Designing a minibinder against a bacterial lactonohydrolase

A loop tryptophan, flanked by two aspartates, is the most distinctive residue of this site on a bacterial lactonohydrolase. Its partner here is a 73-residue minibinder. All structures and changes in binding described below are computed, not measured.

Target sequence: MPTSPPTVSATPMTWSSRRTGRPTSASSASTSWAGPITSSPMSSRQHRRHLGVVASGLSFPNGMVITPDGKTLIVNELFGNKITAFDIGADGKLANKRDFANFGEIGDEPDVAKRIEAATIVPDGLALDAEGAVWIANTVNQNATRIAEGGQILDTVDTAPEGIFAVALGGDDGKTLFLCAAPDWDEGARSKAREGRMLATTVAVPHAGRP

Starting binder: DYLARVDLRDDERGIEIEVYIYSDGRLRFIITYPDGTTDEFEVDELSELAFELRKRGINPARVVAAMKRALRQ

Predicted starting complex, target first:
């Protein structure tokens, strides 16, 4: 049996930042390298980013999008059974924390397995459309789910028996929903060559555009 | 003693994951990589679970989804 420490691949980093846009639906925002403004100039060879807490009390914030006007951050709470929205202030601070969608309170259950059993949505990848709804990779239900602000489920794309973990809207007309799919992990110990697939379908509402 | 054991497999990376569920609310993970080396950790909170899984490049949402499906049976 192996006696060496495990070898693990590098964890991918996902940055969500506002981008400067022009002039119609594009938002006017710089790509942020980190939270608060640095207090001093830095040399061109060495610089230090200043990292600050802008929100707390989230149940593992995960996928996120920023609305095209650059003023709203929408964040999946991986283990919060909900999707949360914030206003983005001119100084980059977050305000007005609110439910974008809430699918039930988790409560104070300390037993991890019972909290897992209680989860009705575990949102992974997230994409925003032009009507302000979000598509999520709804990993616990093997579909992509389109959710309106307020929590109404507007559409689903069934991917069973494959799990999905990321979604994006694109294409020339913005109406192609792309989904990263792979066999779900609970399907047993059958040893197979690994096969991730990209799925796609046409949806009615195009992407929201870029901030 | 554990109450249940759930076996998961990420076919894409060839990673096997054994999850032991204890009566006191802990989970113990044993992860076996393609080269046969193993790693393990215990957690008693979801945020710790997510942290430990991400440290190892393992998507926590996919673990939770697979466990939830397995526990329904």
């Amino acid at each position: 049996m192996p006696t060496s420490p495990p070898t693990v691949s590098a964890t991918p980093m996902t940055w969500s930042s506002r981008r400067t846009g022009r002039p119609t639906s594009a938002s006017s925002a710089s790509t942020s390298w980190a939270g608060p403004i640095t207090s001093s100039p830095m040399s061109s060879r060495q610089h230090r980013r200043h990292l600050g807490v802008v929100a707390s009390g989230l149940s593992f914030p995960n996928g996120m999008v920023i609305t095209p006007d650059g003023k709203t951050l929408i964040v999946n709470e991986l283990f919060g059974n909900k999707i949360t929205a914030f206003d983005i202030g001119a100084d980059g601070k977050l305000a007005n924390k609110r439910d974008f969608a809430n699918f039930g309170e988790i409560g104070d259950e300390p037993d991890v397995a019972k909290r897992i059993e209680a989860a009705t949505i575990v949102p992974d990848g997230l994409a925003l459309d032009a009507e302000g709804a979000v598509w999520i990779a709804n990993t616990v239900n093997q579909n992509a789910t389109r959710i309106a602000e307020g929590g109404q489920i507007l559409d689903t794309v069934d991917t069973a028996p494959e799990g999905i973990f990321a979604v994006a809207l694109g294409g020339d007309d913005g109406k192609t929903l792309f989904l990263c799919a792979a066999p779900d992990w609970d399907e047993g110990a059958r040893s197979k060559a690994r096969e991730g697939r990209m799925l796609a379908t046409t949806v009615a509402v195009p992407h929201a555009g870029r901030p | 003693d554990y109450l249940a054991r759930v076996d998961l497999r990420d076919d894409e990376r060839g990673i096997e994951i054994e999850v032991y569920i204890y009566s006191d609310g802990r989970l113990r993970f044993i992860i076996t990589y393609p080269d046969g080396t193993t790693d393990e950790f215990e957690v008693d909170e979801l945020s710790e679970l997510a942290f430990e899984l991400r440290k190892r490049g393992i998507n926590p949402a996919r673990v939770v989804a697979a466990m939830k499906r397995a526990l329904r049976q």

That tryptophan, target Trp185, meets the binder's first two strands, a loop and the second helix. The same helix runs past target Thr139 and Val140, while the first helix lies against target Phe60, Phe79, Val112 and Ile116. Each variant is made from the current lead, initially the starting binder.

The first variant is p.Lys55His+p.Arg72Phe, replacing one residue in each binder helix, neither in steady contact with the target. Relative to the current lead, it is predicted to bind worse. No reliable pose emerges, so contacts cannot explain the loss, and the mutations are dropped.

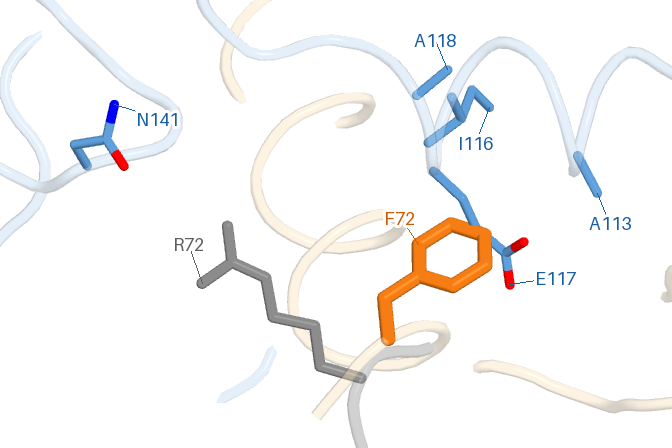
Binder p.Arg72Phe overlaid on the earlier pose, with the old side chain gray, the new one orange, and target residues including Ile116, Glu117 and Asn141 blue. Dashes in these pictures mark polar contacts in a single prediction; the discussion ignores those that don't recur across predictions.

In p.Arg9Asn+p.Ala50Trp, the first-strand arginine shares a backbone hydrogen bond with target Trp185, and the first-helix alanine rests on target Phe60 and Phe79. Modeling suggests that the binder loses affinity. It shifts, Asn9 makes no lasting contact, and Trp50 meets target Phe60 and Leu78. The bulky indole may displace the helix, though either mutation could be responsible.

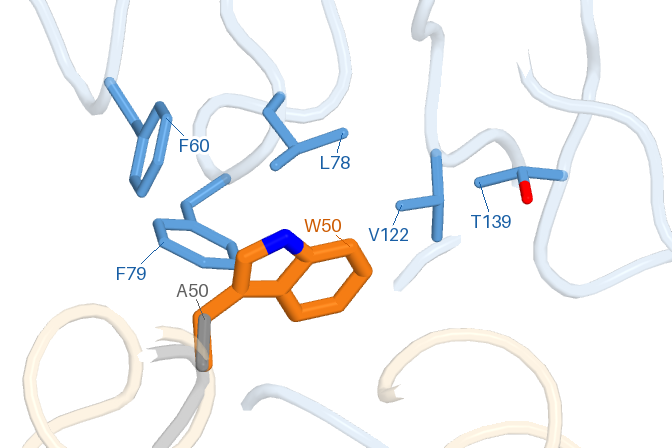
Binder p.Ala50Trp in the new pose, with target Phe60, Leu78 and Phe79.

The pair p.Lys68Glu+p.Arg69Ala alters the second helix. The lysine hydrogen-bonds to the target backbone at Glu117 and Ala119, and the arginine forms salt bridges with target Asp184 and Asp186. Once both mutations are in the sequence, affinity is expected to be far lower. The binder can no longer be placed with confidence. Trading two positive charges for an acid and a methyl group plausibly suits this acidic surface poorly.

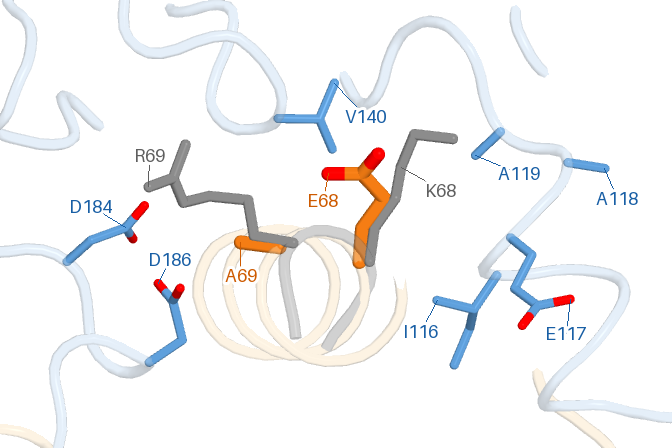
Binder p.Lys68Glu+p.Arg69Ala overlaid on the earlier pose, with target Glu117, Ala119, Asp184 and Asp186.

The p.Ser47Glu+p.Phe51Trp variant changes two first-helix residues that only graze target Phe60. Its computed binding is judged better than the current lead's. In a shifted pose, Glu47 hydrogen-bonds to target Ser59 and forms a salt bridge with target Arg115, while binder Trp51 still makes little contact. The glutamate's reach and charge offer the likelier explanation, although it is not tested alone. Both mutations are carried forward.

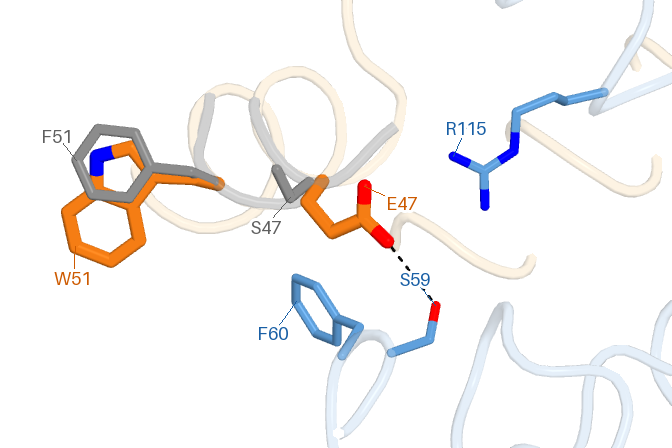
Binder p.Ser47Glu+p.Phe51Trp with target Ser59, Phe60 and Arg115.

Consider p.Glu45Ser, at a binder loop position that brushes target Val112. Predicted affinity is raised. The serine touches just as lightly, but binder Gly25 gains a backbone hydrogen bond with that valine. A smaller, uncharged residue may let the nearby strand settle against the target. This variant becomes the current lead.

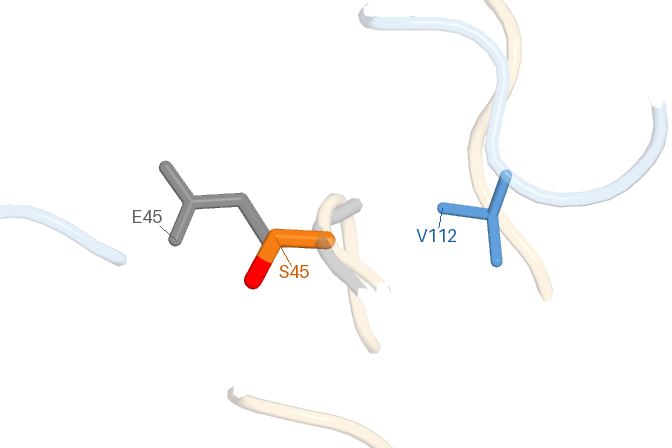
Binder p.Glu45Ser in the new pose, with target Val112.

The mutation p.Arg62Lys replaces a second-helix arginine that lies against target Phe165 and Trp185 and hydrogen-bonds to the backbone of target Pro183. Relative to the current lead, it is predicted to bind far worse. The lysine keeps Phe165 and bonds to the backbone of target Gly163, but leaves Trp185. The pose moves, and the first strand loses contacts. Charge alone seems insufficient, perhaps because lysine lacks the flat guanidinium group that suits aromatic neighbors.

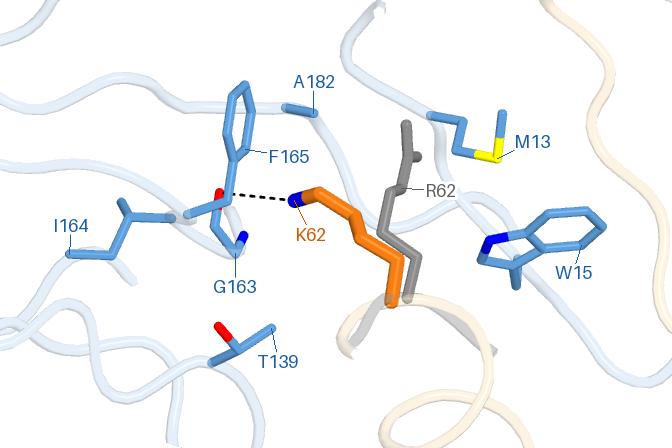
Binder p.Arg62Lys in the new pose, with target Gly163, Phe165 and Ala182.

In p.Ser45Thr+p.Glu47Thr, the serine skims target Val112, while the glutamate engages target Ser59 and Arg115. Modeling suggests a large loss of affinity. Binder Thr45 stays peripheral, Thr47 has no steady partner, and Ile17 comes away from target Trp185. Losing the glutamate's polar contacts is a likely cause, though a branched residue at position 45 may contribute.

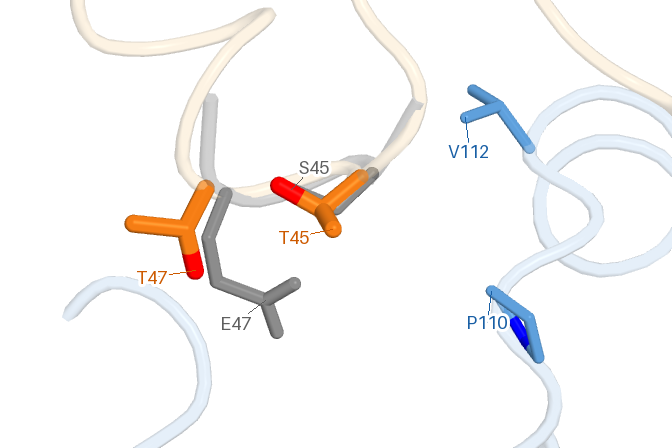
Binder p.Ser45Thr+p.Glu47Thr in the new pose, with target Pro110 and Val112.

The pair p.Glu47Trp+p.Met67Trp replaces the same glutamate and a second-helix methionine that rests on target Ile116. With both in place, affinity is expected to be much lower. Binder Trp47 trades the polar contacts for target Phe60, and binder Trp67 covers target Ala113 and Ile116. The pose shifts, and binder Leu8, Arg9 and Ile21 lose contacts. The added bulk apparently fails to repay what is lost.

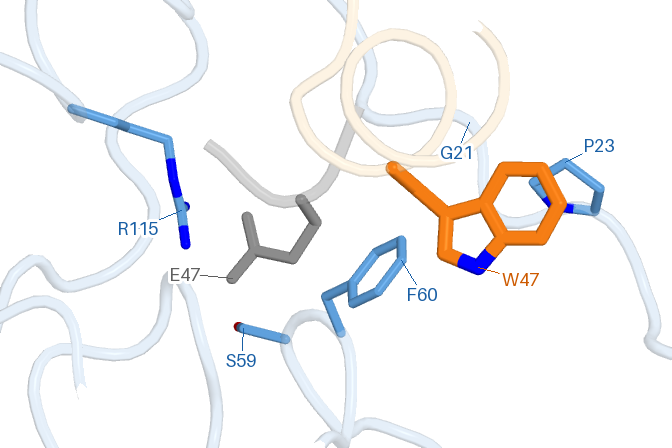
Binder p.Glu47Trp with target Ser59, Phe60 and Arg115.

The p.Asp10Phe variant changes a first-strand aspartate lying against target Trp185. Its computed binding is judged worse. The phenylalanine also meets the indole, but the binder moves, and its Arg9 backbone bond and Ile17 contact with Trp185 disappear. A large ring may disturb the residues already fitted around the tryptophan.

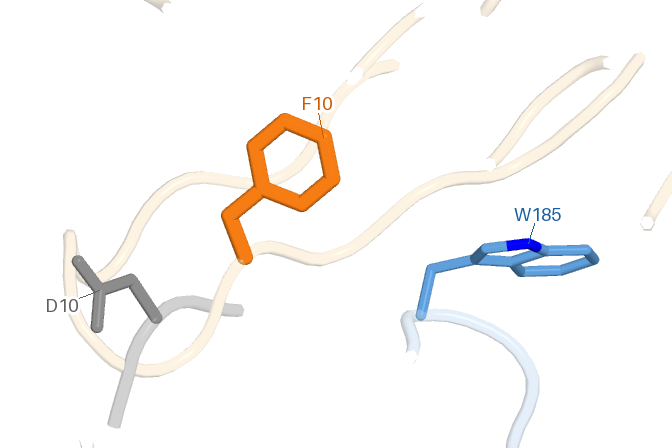
Binder p.Asp10Phe with target Trp185.

Consider p.Arg62Tyr, again at the arginine that touches target Phe165, Pro183 and Trp185. Predicted affinity is about the same, and the current lead stays. In a shifted pose, the tyrosine contacts both aromatic residues, along with target Thr139, Ala182 and Asp184, and bonds to the backbone of target Gly163. Binder Arg9 moves its backbone bond to target Asp186. Set beside lysine, this suggests that a flat group reaching Trp185 matters more than charge.

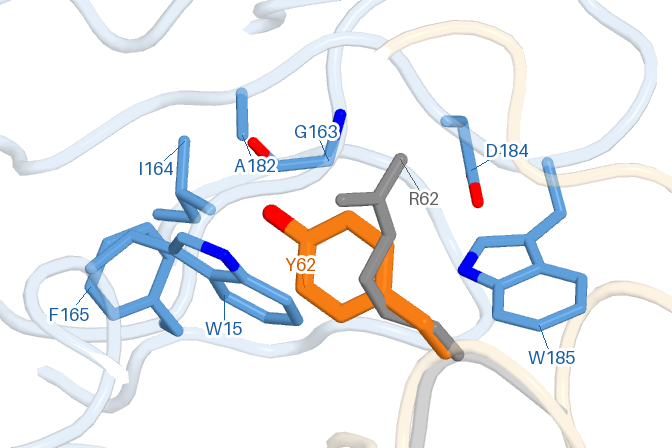
Binder p.Arg62Tyr in the new pose, with target Gly163, Phe165 and Trp185.

The mutation p.Ala50Lys replaces the alanine facing target Phe60 and Phe79. Relative to the current lead, it is predicted to bind far worse. The lysine touches both rings, but binder Leu8 and Ala66 lose contacts with the target's tryptophan loop. A long, charged side chain is probably hard to accommodate against this nonpolar patch.

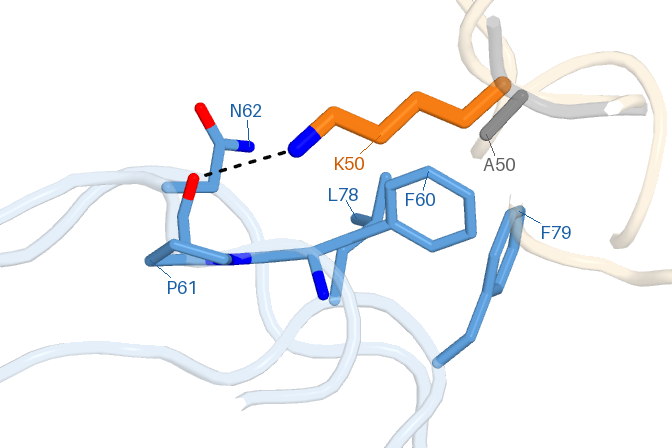
Binder p.Ala50Lys with target Phe60, Leu78 and Phe79.

In p.Asp10Val+p.Arg54Tyr, the aspartate adjoins target Trp185 and the first-helix arginine leans on target Phe60. Modeling suggests that the binder loses affinity. Each replacement only grazes its partner, and as the pose shifts, binder Asp11 meets Trp185 while Leu8 and Arg9 lose their contacts with it. Looser packing at either patch could account for the result.

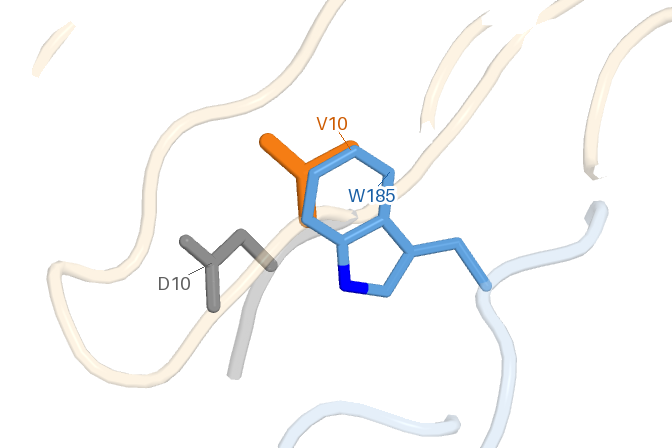
Binder p.Asp10Val with target Trp185.

The mutation p.Ser23Pro falls in a binder loop, at a serine with no steady target contact. Once it is in the sequence, affinity is expected to be essentially unchanged. The proline finds no partner either, so the loop seems to tolerate its rigid ring. The mutation is not retained.

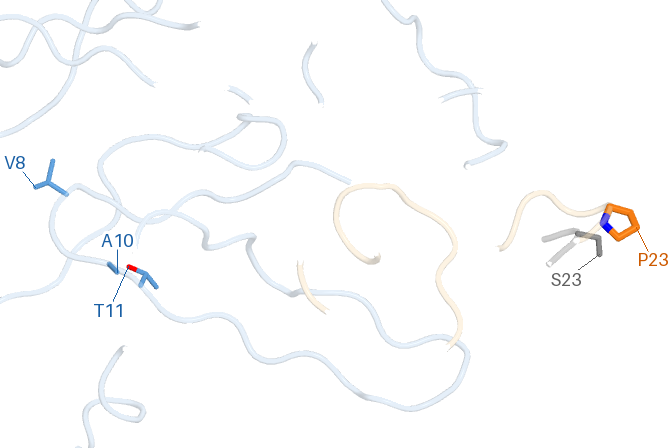
Binder p.Ser23Pro with target Val8, Ala10 and Thr11.

The p.Glu42Asp+p.Ala50Gly variant shortens a fourth-strand glutamate touching target Trp15 and the alanine on target Phe60 and Phe79. Its computed binding is judged better. Binder Asp42 has no lasting contact and Gly50 scarcely reaches the rings, but the pose shifts and Trp51 now settles on target Phe60. Removing the methyl group may make room for this, although the two mutations are not separated. Both enter the current lead.

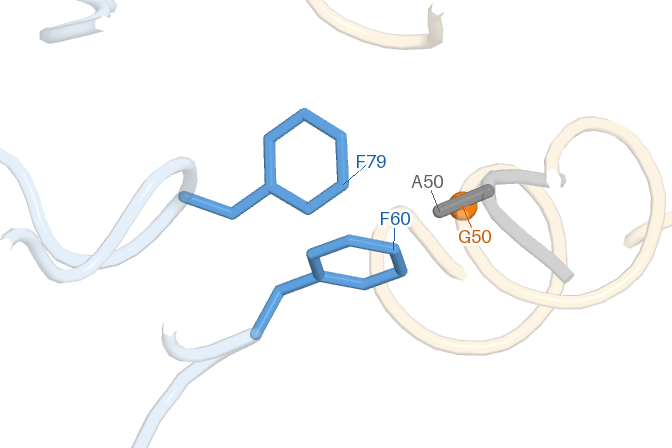
Binder p.Ala50Gly with target Phe60 and Phe79.

Consider p.Ile58Leu, in the loop between the binder's helices, where isoleucine contacts target Trp185. Predicted affinity is neither clearly raised nor lowered. Leucine preserves the contact in a shifted pose. Salt bridges from binder Glu47 to target Arg115 and from binder Arg62 to target Asp184 may offset losses that include the binder's Arg9 backbone bond. The current lead keeps isoleucine.

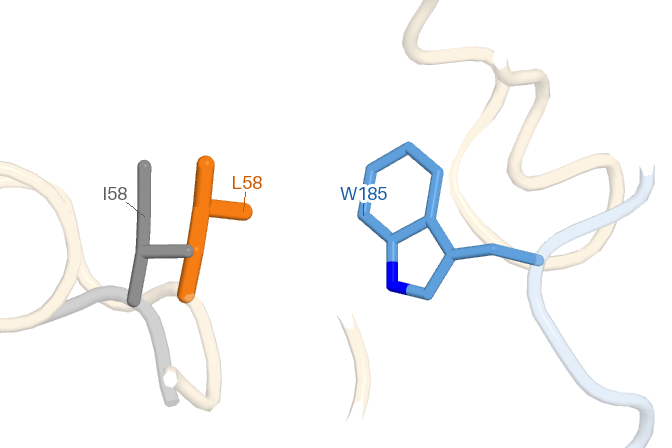
Binder p.Ile58Leu with target Trp185.

In p.Ile17Met+p.Leu46Ala, the second-strand isoleucine touches target Trp185, and the first-helix leucine nestles among target Phe79, Val112, Arg115 and Ile116. Relative to the current lead, the variant is predicted to bind worse. Methionine still reaches Trp185, but alanine loses Val112 and Ile116, and the pose moves. An underfilled hydrophobic pocket is a plausible cause.

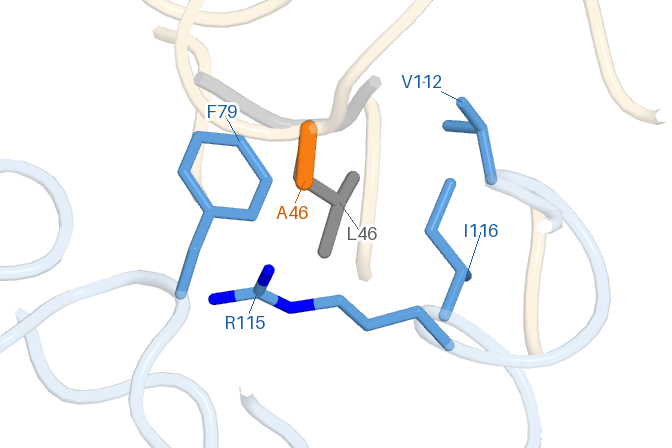
Binder p.Leu46Ala with target Phe79, Val112, Arg115 and Ile116.

The pair p.Leu46Ala+p.Arg54Gln changes that leucine along with the arginine that lies on target Phe60 and hydrogen-bonds to target Asn62. Modeling suggests a loss of affinity. Alanine again misses target Val112 and Ile116, glutamine keeps Phe60 without the hydrogen bond, and binder Trp51 slips off Phe60 as the pose shifts. The repeated loss points toward binder Leu46, though neither variant isolates it.

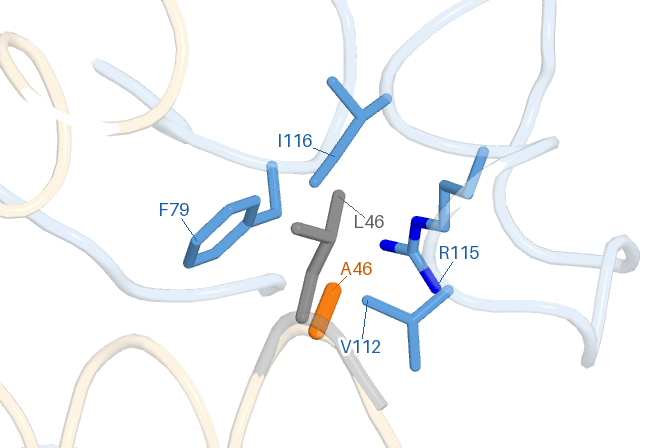
Binder p.Leu46Ala in this variant, with target Phe79, Val112, Arg115 and Ile116.

The best design overall carries p.Glu42Asp+p.Glu45Ser+p.Ser47Glu+p.Ala50Gly+p.Phe51Trp. It is predicted to bind far better than the starting binder, and its interface is modeled with confidence.

Final binder: DYLARVDLRDDERGIEIEVYIYSDGRLRFIITYPDGTTDEFDVDSLEELGWELRKRGINPARVVAAMKRALRQ

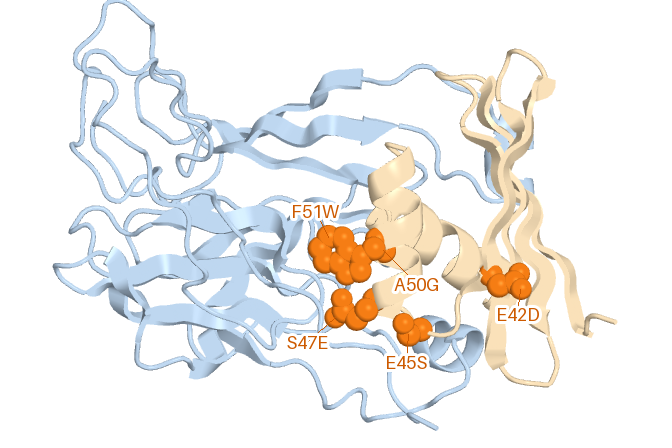
The final complex, with the target pale blue, the binder pale orange, and side chains that differ from the start as orange spheres.

The predictions favor a binder that surrounds target Trp185, here with Leu8, Arg9, Asp10, Ile17, Val63, Ala66 and an aliphatic residue at position 58. Binder position 62 is best served by a flat side chain that reaches the indole, either arginine or tyrosine. Further along that helix, the basic pair Lys68 and Arg69 suits the target's backbone carbonyls and its Asp184 and Asp186.

Around the first helix, the predictions favor serine at binder position 45 and, on the evidence of paired mutations, a pocket-filling leucine at 46, glutamate at 47 near target Ser59 and Arg115, and glycine at 50, with Trp51 and Arg54 against target Phe60. They disfavor lysine at 62, long or bulky residues at 50, phenylalanine at 10, and removal of the positive charges at 68 and 69 together. A larger side chain that adds contact locally can still lower predicted affinity, so each mutation is best judged across the whole interface.